# Mutational analysis of a minibinder against a phage head closure protein

The target was a phage head closure protein from Anaerotignum, or possibly one domain of it.

Target sequence: MYNDVVTLLAEKTVRDEVGTKQTFYEEREVFAEELPINQSEFFKCRETGLRPALCLRIPYGEYEQEEVLRFGGRLYSVYRFRNGFHHTELYCEARSGLYEHKG

Starting binder sequence: MDLISRRARDYYLEVPGLSPDELRALGLSLNAPDIDEPGVQAQAYMVGYDYARRRYPGLSPKDIARFARIFAKEFVAEVRRRRAAQ

Folding the sequences together gives this model.
Amino acid sequence: MYNDVVTLLAEKTVRDEVGTKQTFYEEREVFAEELPINQSEFFKCRETGLRPALCLRIPYGEYEQEEVLRFGGRLYSVYRFRNGFHHTELYCEARSGLYEHKG
Amino acid sequence: MDLISRRARDYYLEVPGLSPDELRALGLSLNAPDIDEPGVQAQAYMVGYDYARRRYPGLSPKDIARFARIFAKEFVAEVRRRRAAQ
Repeated sequence: MYNDVVTLLAEKTVRDEVGTKQTFYEEREVFAEELPINQSEFFKCRETGLRPALCLRIPYGEYEQEEVLRFGGRLYSVYRFRNGFHHTELYCEARSGLYEHKG
Repeated sequence: MDLISRRARDYYLEVPGLSPDELRALGLSLNAPDIDEPGVQAQAYMVGYDYARRRYPGLSPKDIARFARIFAKEFVAEVRRRRAAQ
């Protein structure tokens, strides 16, 4: 039973009139249900350095492979997803901001 | 005017309009007092989702989800419209 909402953030890039790329995030709200993270997920992530912090399921067909989402006022990165029969499961780790820690 | 049928035609689909009695048979009430709660809106979404999946079995998951989103949006809007008219 979906009893919550997640905001999916799709990175969009356009070029202005002088050719400079302008990046923004397009937001789309979808219904969601928070799931517990099982032990197998922690085992899978132990060797890759990923730290699972959130597992959501959303209706099958809503996910457009967005890499960033907001849930409960916090940002997350989707590091993998799995399509089920009627839903998509999103596996996420905590994210500090919309821009990567680059330079 | 049928609540749902006009929107379905915008997606090249034929959907018969749903009366208040037909909505009630699907578990939806146009008098829902808690329409703003995400769980209530999600119920409308899933009713539309299941309706589209059964009625249009050839639709892709993305098109089913789009139908469900429109269905829920129209249902929620109609509930709010009726509440505002009282």

All structures were predicted by computation, and the effects of mutations were evaluated at the modelled interface rather than measured.

## 1. Q41A and A42F

Together, Q41A and A42F were predicted to be strongly deleterious. In helix 3 of the starting binder, Gln41 lay against target Phe31, and Ala42 against target Tyr2 and Phe31. The candidate could not be placed reliably on the target. Phenylalanine may have crowded these aromatic rings, or shortening Gln41 may have removed useful packing. The starting design remained the parent sequence.

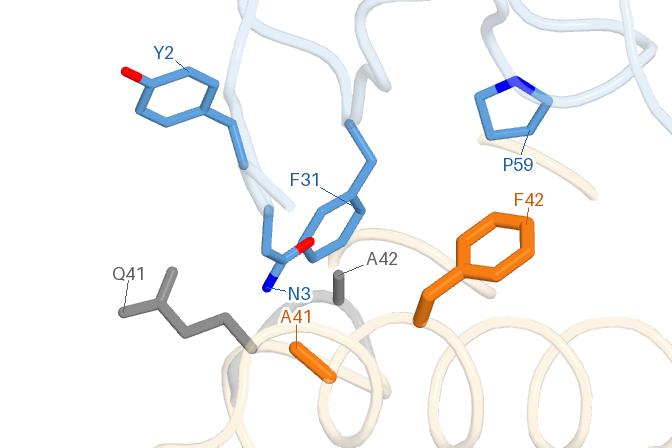
Q41A and A42F near target Tyr2, Asn3, Phe31 and Pro59, with old side chains in gray, new ones in orange and target residues in blue. The close-ups each come from a single predicted structure, whose polar contacts are dashed; the text counts only contacts that most of the models share.

## 2. Q41M and R69K

The candidate carrying Q41M and R69K ranked far lower than the parent sequence. Binder Gln41 had touched target Phe31. Arg69, in binder helix 4, had formed a salt bridge with target Glu62, hydrogen-bonded to the backbone of target Glu29 and rested against target Arg28 despite their like charges. No dependable binding mode emerged. Lysine keeps the charge but may have lacked arginine's reach and hydrogen-bonding geometry, although Q41M could also have been responsible.

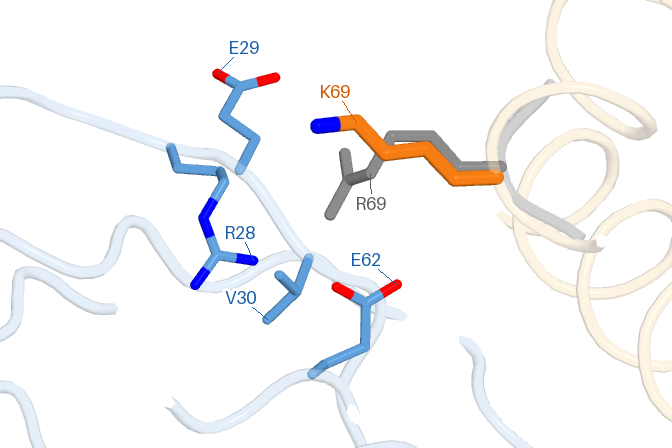
R69K superimposed on the parent pose, with target Arg28, Glu29, Val30 and Glu62.

## 3. R66E

Predicted affinity decreased with R66E. Neither residue at this helix 4 position made a persistent target contact. Nearby, however, binder Arg69 lost its hydrogen bond to the backbone of target Glu29 while gaining packing against target Glu62. The charge reversal may therefore have acted indirectly, by shifting an interface arginine one helical turn away.

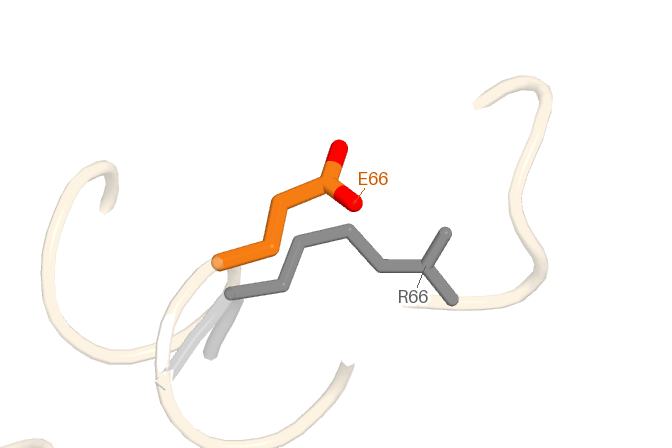
R66E, with no target residue close enough to be drawn.

## 4. R69F

R69F was expected to hurt binding severely. Phenylalanine can supply neither the salt bridge to target Glu62 nor the side-chain hydrogen bond to the backbone of target Glu29, and the modelled complex became uncertain. Because this mutation stood alone, it suggested that the polar contacts of binder Arg69 outweighed any repulsion from target Arg28.

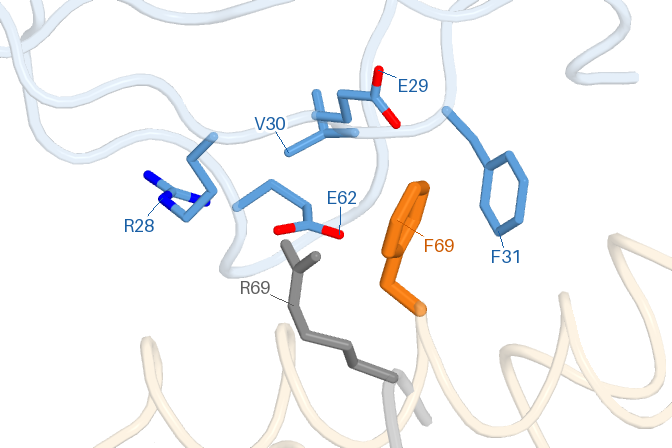
R69F beside target Arg28, Glu29, Val30, Phe31 and Glu62.

## 5. Y45I and P61I

Combining Y45I with P61I sharply decreased predicted affinity. Tyr45, in binder helix 3, had nestled against target Phe31, Pro59 and Glu62 and hydrogen-bonded to that glutamate, while Pro61, in binder helix 4, had met target Tyr60. The candidate had no well-defined placement. Isoleucine lacks tyrosine's flat ring and hydroxyl, a plausible cause, but the proline replacement may have contributed too.

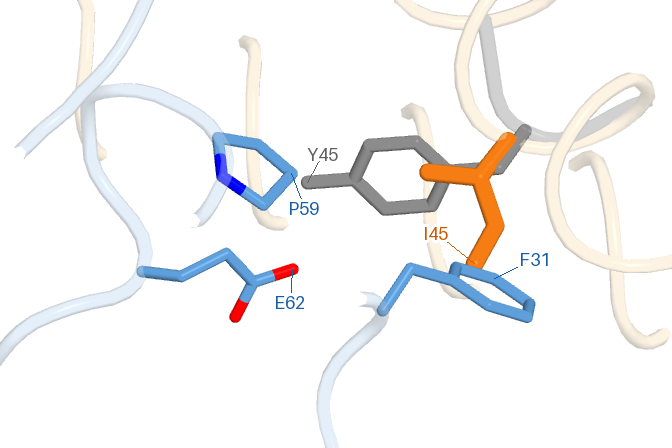
Y45I overlaid on the parent pose, with target Phe31, Pro59 and Glu62.

## 6. Y49F

Although chemically conservative, Y49F was predicted to be highly deleterious. Tyr49, in binder helix 3, had formed a hydrogen bond with the backbone of target Tyr60. Removing only its hydroxyl left no trustworthy model of the complex, which implied that this bond helped to position the helix and that an aromatic ring alone was insufficient.

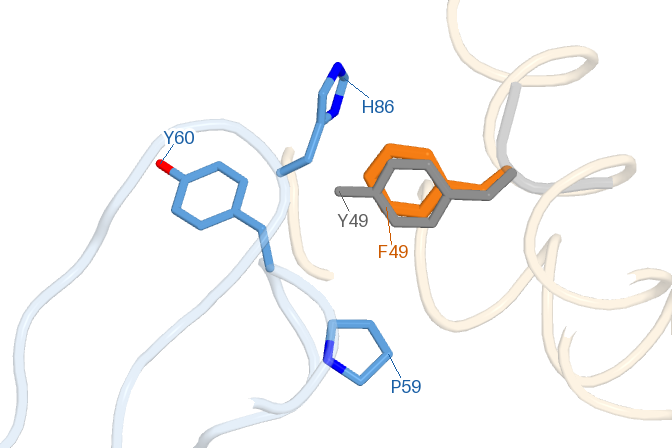
Y49F with target Pro59, Tyr60 and His86.

## 7. E37R and R53F

Predicted affinity increased with E37R and R53F. Binder position 37, in a loop, had no lasting target contact before or after. In binder helix 3, Arg53 had only grazed target His86, whereas Phe53 packed against it, and binder Tyr49 gained contact with the same histidine. Aromatic packing around this target loop was a plausible source of the gain, though neither mutation was tested alone. Both were carried into the new parent sequence.

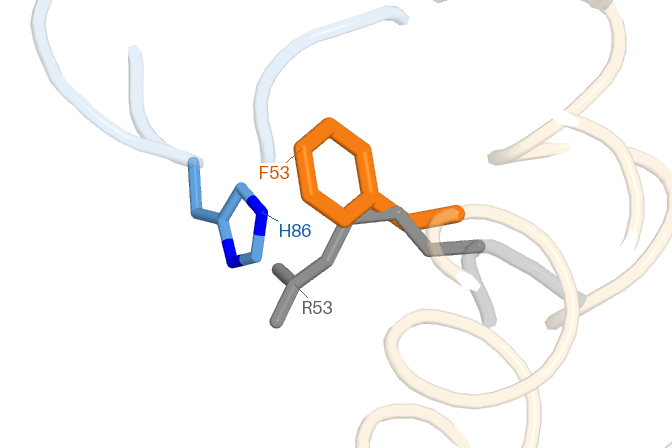
R53F next to target His86.

## 8. P16V

P16V was predicted to be beneficial. Neither proline nor valine at this helix 1 position engaged the target consistently, and elsewhere binder Tyr49 lost packing against target Tyr60, so the contacts did not explain the gain. Replacing proline restores a backbone amide hydrogen and may have steadied the helix. The parent sequence now carried P16V, E37R and R53F.

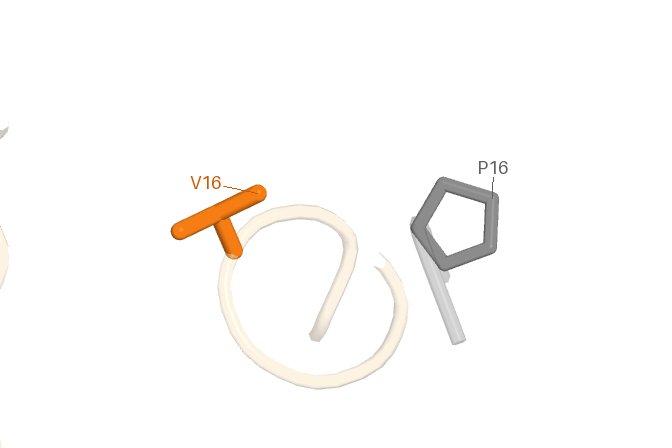
P16V, with the previous binder superimposed on the new pose and no target residue near enough to show.

## 9. Y45N

With Y45N, the candidate ranked far below the updated parent sequence. Binder Tyr45 had spanned target Phe31, Pro59 and Glu62, and without it the binding mode was unresolved. Asparagine can form hydrogen bonds, but it was probably too short to reach target Glu62 and too small to replace the ring's packing.

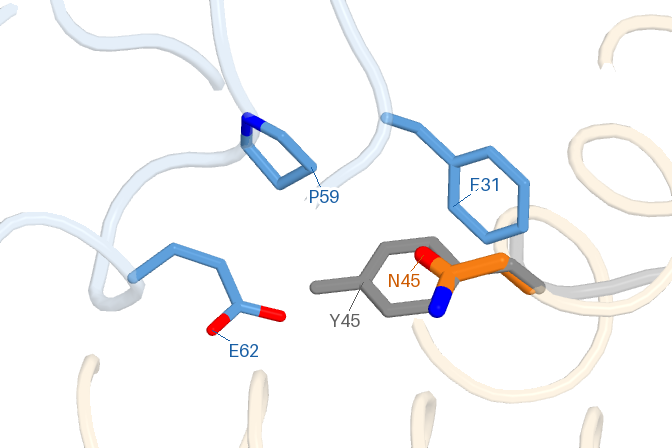
Y45N with target Phe31, Pro59 and Glu62.

## 10. Q41S and Q43M

The pair Q41S and Q43M was expected to hurt binding greatly. In helix 3 of the parent sequence, Gln41 contacted target Phe31 and Gln43 contacted target Met1; the candidate gave no reliable complex. This was consistent with a packing role for Gln41 that serine was too short to fill, but as in candidates 1 and 2, a second mutation prevented firm attribution.

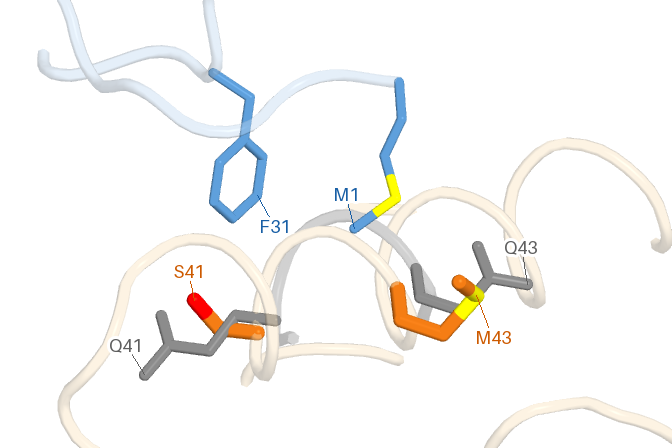
Q41S and Q43M with target Met1 and Phe31.

## 11. P38L

P38L lowered predicted affinity. In binder helix 3, both proline and leucine sat against target Asp4 and Val5, so the contacts offered no clear explanation. The compact, rigid proline may have suited this target strand, or the local binder backbone, better than a larger and more flexible side chain.

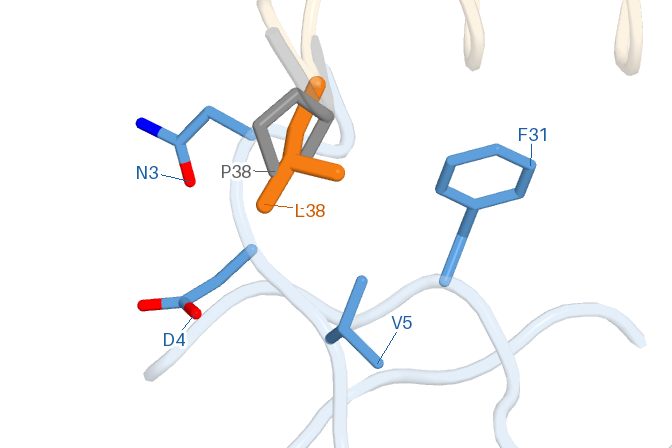
P38L beside target Asn3, Asp4, Val5 and Phe31.

## 12. A42S and R69E

A large decrease in predicted affinity followed A42S and R69E. Binder Ala42 had fitted against target Tyr2 and Phe31, and binder Arg69 had engaged target Glu62 and the Glu29 backbone. The candidate's position on the target was uncertain. Glutamate at position 69 would be expected to repel target Glu62, while serine would bring a polar group into an aromatic patch; either could have mattered.

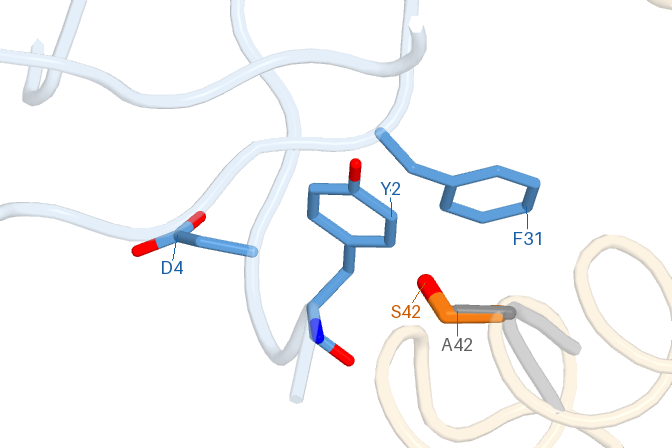
A42S mapped onto the parent pose, with target Tyr2, Asp4 and Phe31.

## 13. Q43I

The Q43I candidate ranked lower than the parent sequence. Gln43, in binder helix 3, had leaned on target Met1, whereas Ile43 kept no regular contact with the target. The shorter, branched side chain probably could not reach the start of the target chain, despite being more hydrophobic.

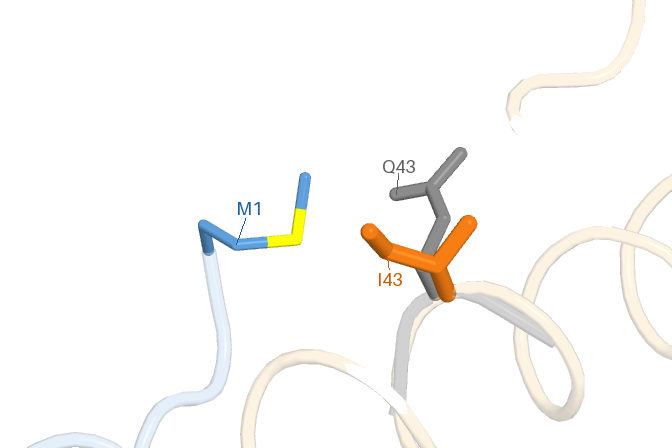
Q43I with target Met1.

## 14. Y49I and R69G

Y49I with R69G was predicted to be severely deleterious. Binder Tyr49 had hydrogen-bonded to the backbone of target Tyr60 and touched target His86, while binder Arg69 had linked target Glu29 and Glu62. Neither new side chain could reproduce the polar interactions, and no convincing pose was found. This agreed with candidates 4 and 6, in which each position was changed separately.

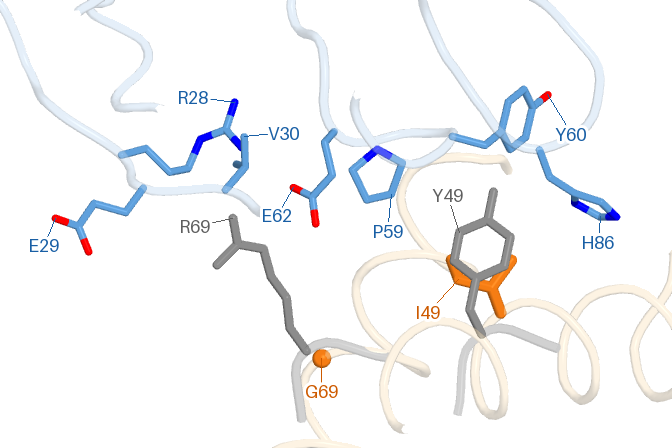
Y49I and R69G with target Arg28, Glu29, Val30, Pro59, Tyr60, Glu62 and His86.

## 15. Y12F and A44V

Y12F and A44V were jointly predicted to be neutral and were not retained. Binder positions 12, in helix 1, and 44, in helix 3, lacked sustained target contacts in both designs. These modest changes were presumably tolerated because neither altered a side chain that held the target.

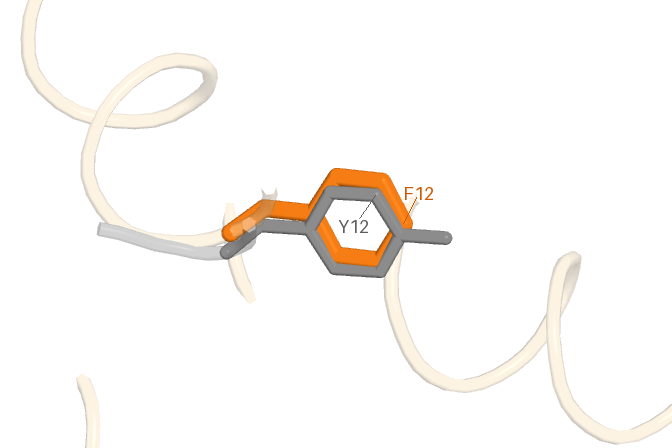
Y12F, with no target residue within drawing distance.

## 16. L13A and F53K

Predicted affinity was essentially unchanged by L13A and F53K, and the parent sequence was kept. Binder position 13, in helix 1, made no stable target contact in either form. Binder Phe53 had lain against target Phe85 and His86; Lys53 kept the Phe85 packing and added a hydrogen bond to that residue's backbone. The new bond may have offset the loss of His86 packing by both Lys53 and binder Tyr49.

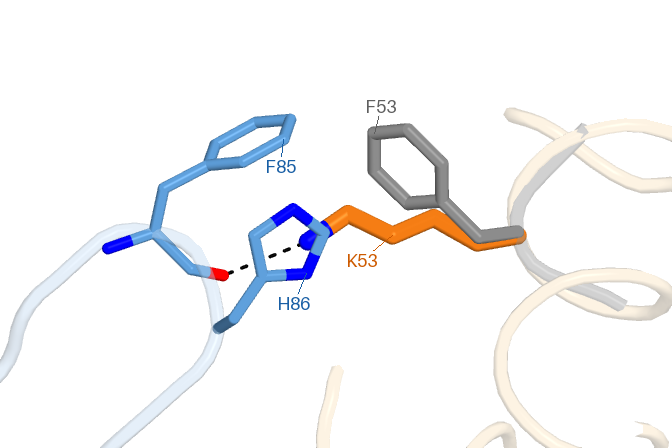
F53K beside target Phe85 and His86.

## 17. P38Y and R69E

The combination of P38Y and R69E ranked much lower. Binder Pro38 had rested on target Asp4 and Val5, binder Arg69 had paired with target Glu62, and their replacement left no credible binding mode. Both added bulk at position 38 and charge reversal at position 69 were plausible causes, given candidates 11 and 4, but their contributions could not be separated.

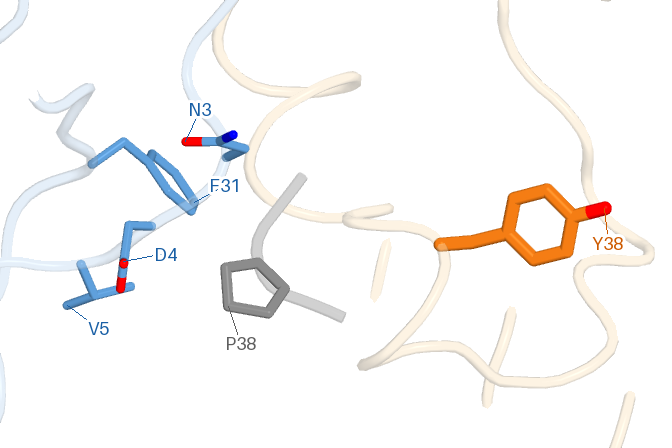
P38Y placed on the parent pose, with target Asn3, Asp4, Val5 and Phe31.

## 18. F53Y

F53Y was expected neither to help nor to hurt, and was not adopted. Binder Tyr53 preserved the contact with target His86 but not that with target Phe85, and its hydroxyl gained no hydrogen bond to the target. Together with candidate 16, this suggested that the site accepted more than one way of contacting the target loop.

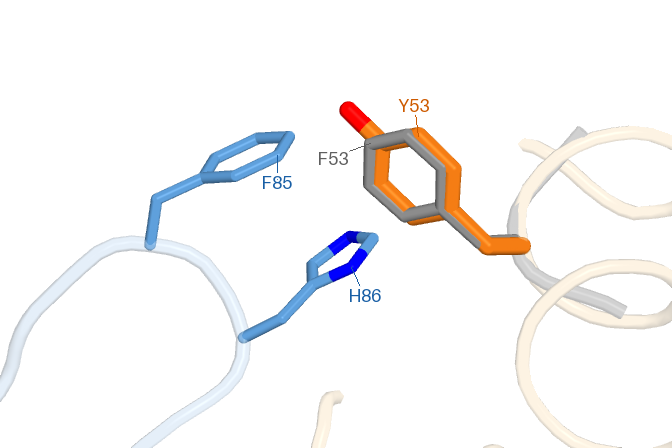
F53Y beside target Phe85 and His86.

## Final design and predicted target preferences

The best design was candidate 8, which carried P16V, E37R and R53F and ranked far higher than the starting binder, with a confidently predicted interface.

Final binder sequence: MDLISRRARDYYLEVVGLSPDELRALGLSLNAPDIDRPGVQAQAYMVGYDYAFRRYPGLSPKDIARFARIFAKEFVAEVRRRRAAQ

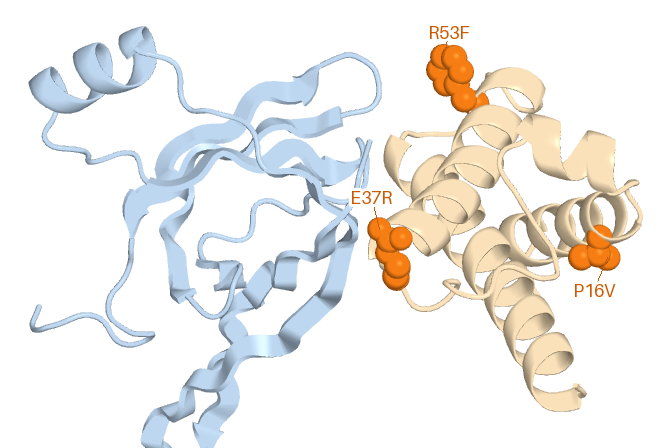
The whole final complex, with the target in pale blue, the binder in pale orange and side chains that differ from the start as orange spheres.

The predictions favored a binder that met this target through helices 3 and 4, with the clearest requirements at positions 45, 49 and 69. Tyrosine at 45 offered a ring to target Phe31 and Pro59 and a hydrogen bond to target Glu62. Tyrosine at 49 supplied a hydroxyl for the backbone of target Tyr60. Arginine at 69 provided a positive charge for target Glu62 and a hydrogen bond to the backbone of target Glu29.

Around these residues, the models preferred proline at 38 against target Asp4 and Val5, glutamine at 43 against target Met1, and arginine over glutamate at 66. Keeping binder Gln41, the small Ala42 and Pro61 also appeared prudent, although they were changed only in paired mutations. Binder Met46, against target Tyr2, and binder Ala65, against target Gly61 and Glu62, were untested. Position 53 was more permissive, with phenylalanine, tyrosine and lysine (the last alongside L13A) ranking similarly beside target Phe85 and His86.

The changes to avoid, according to the predictions, were shrinking binder Tyr45, removing the hydroxyl of Tyr49, replacing Arg69 and enlarging Pro38.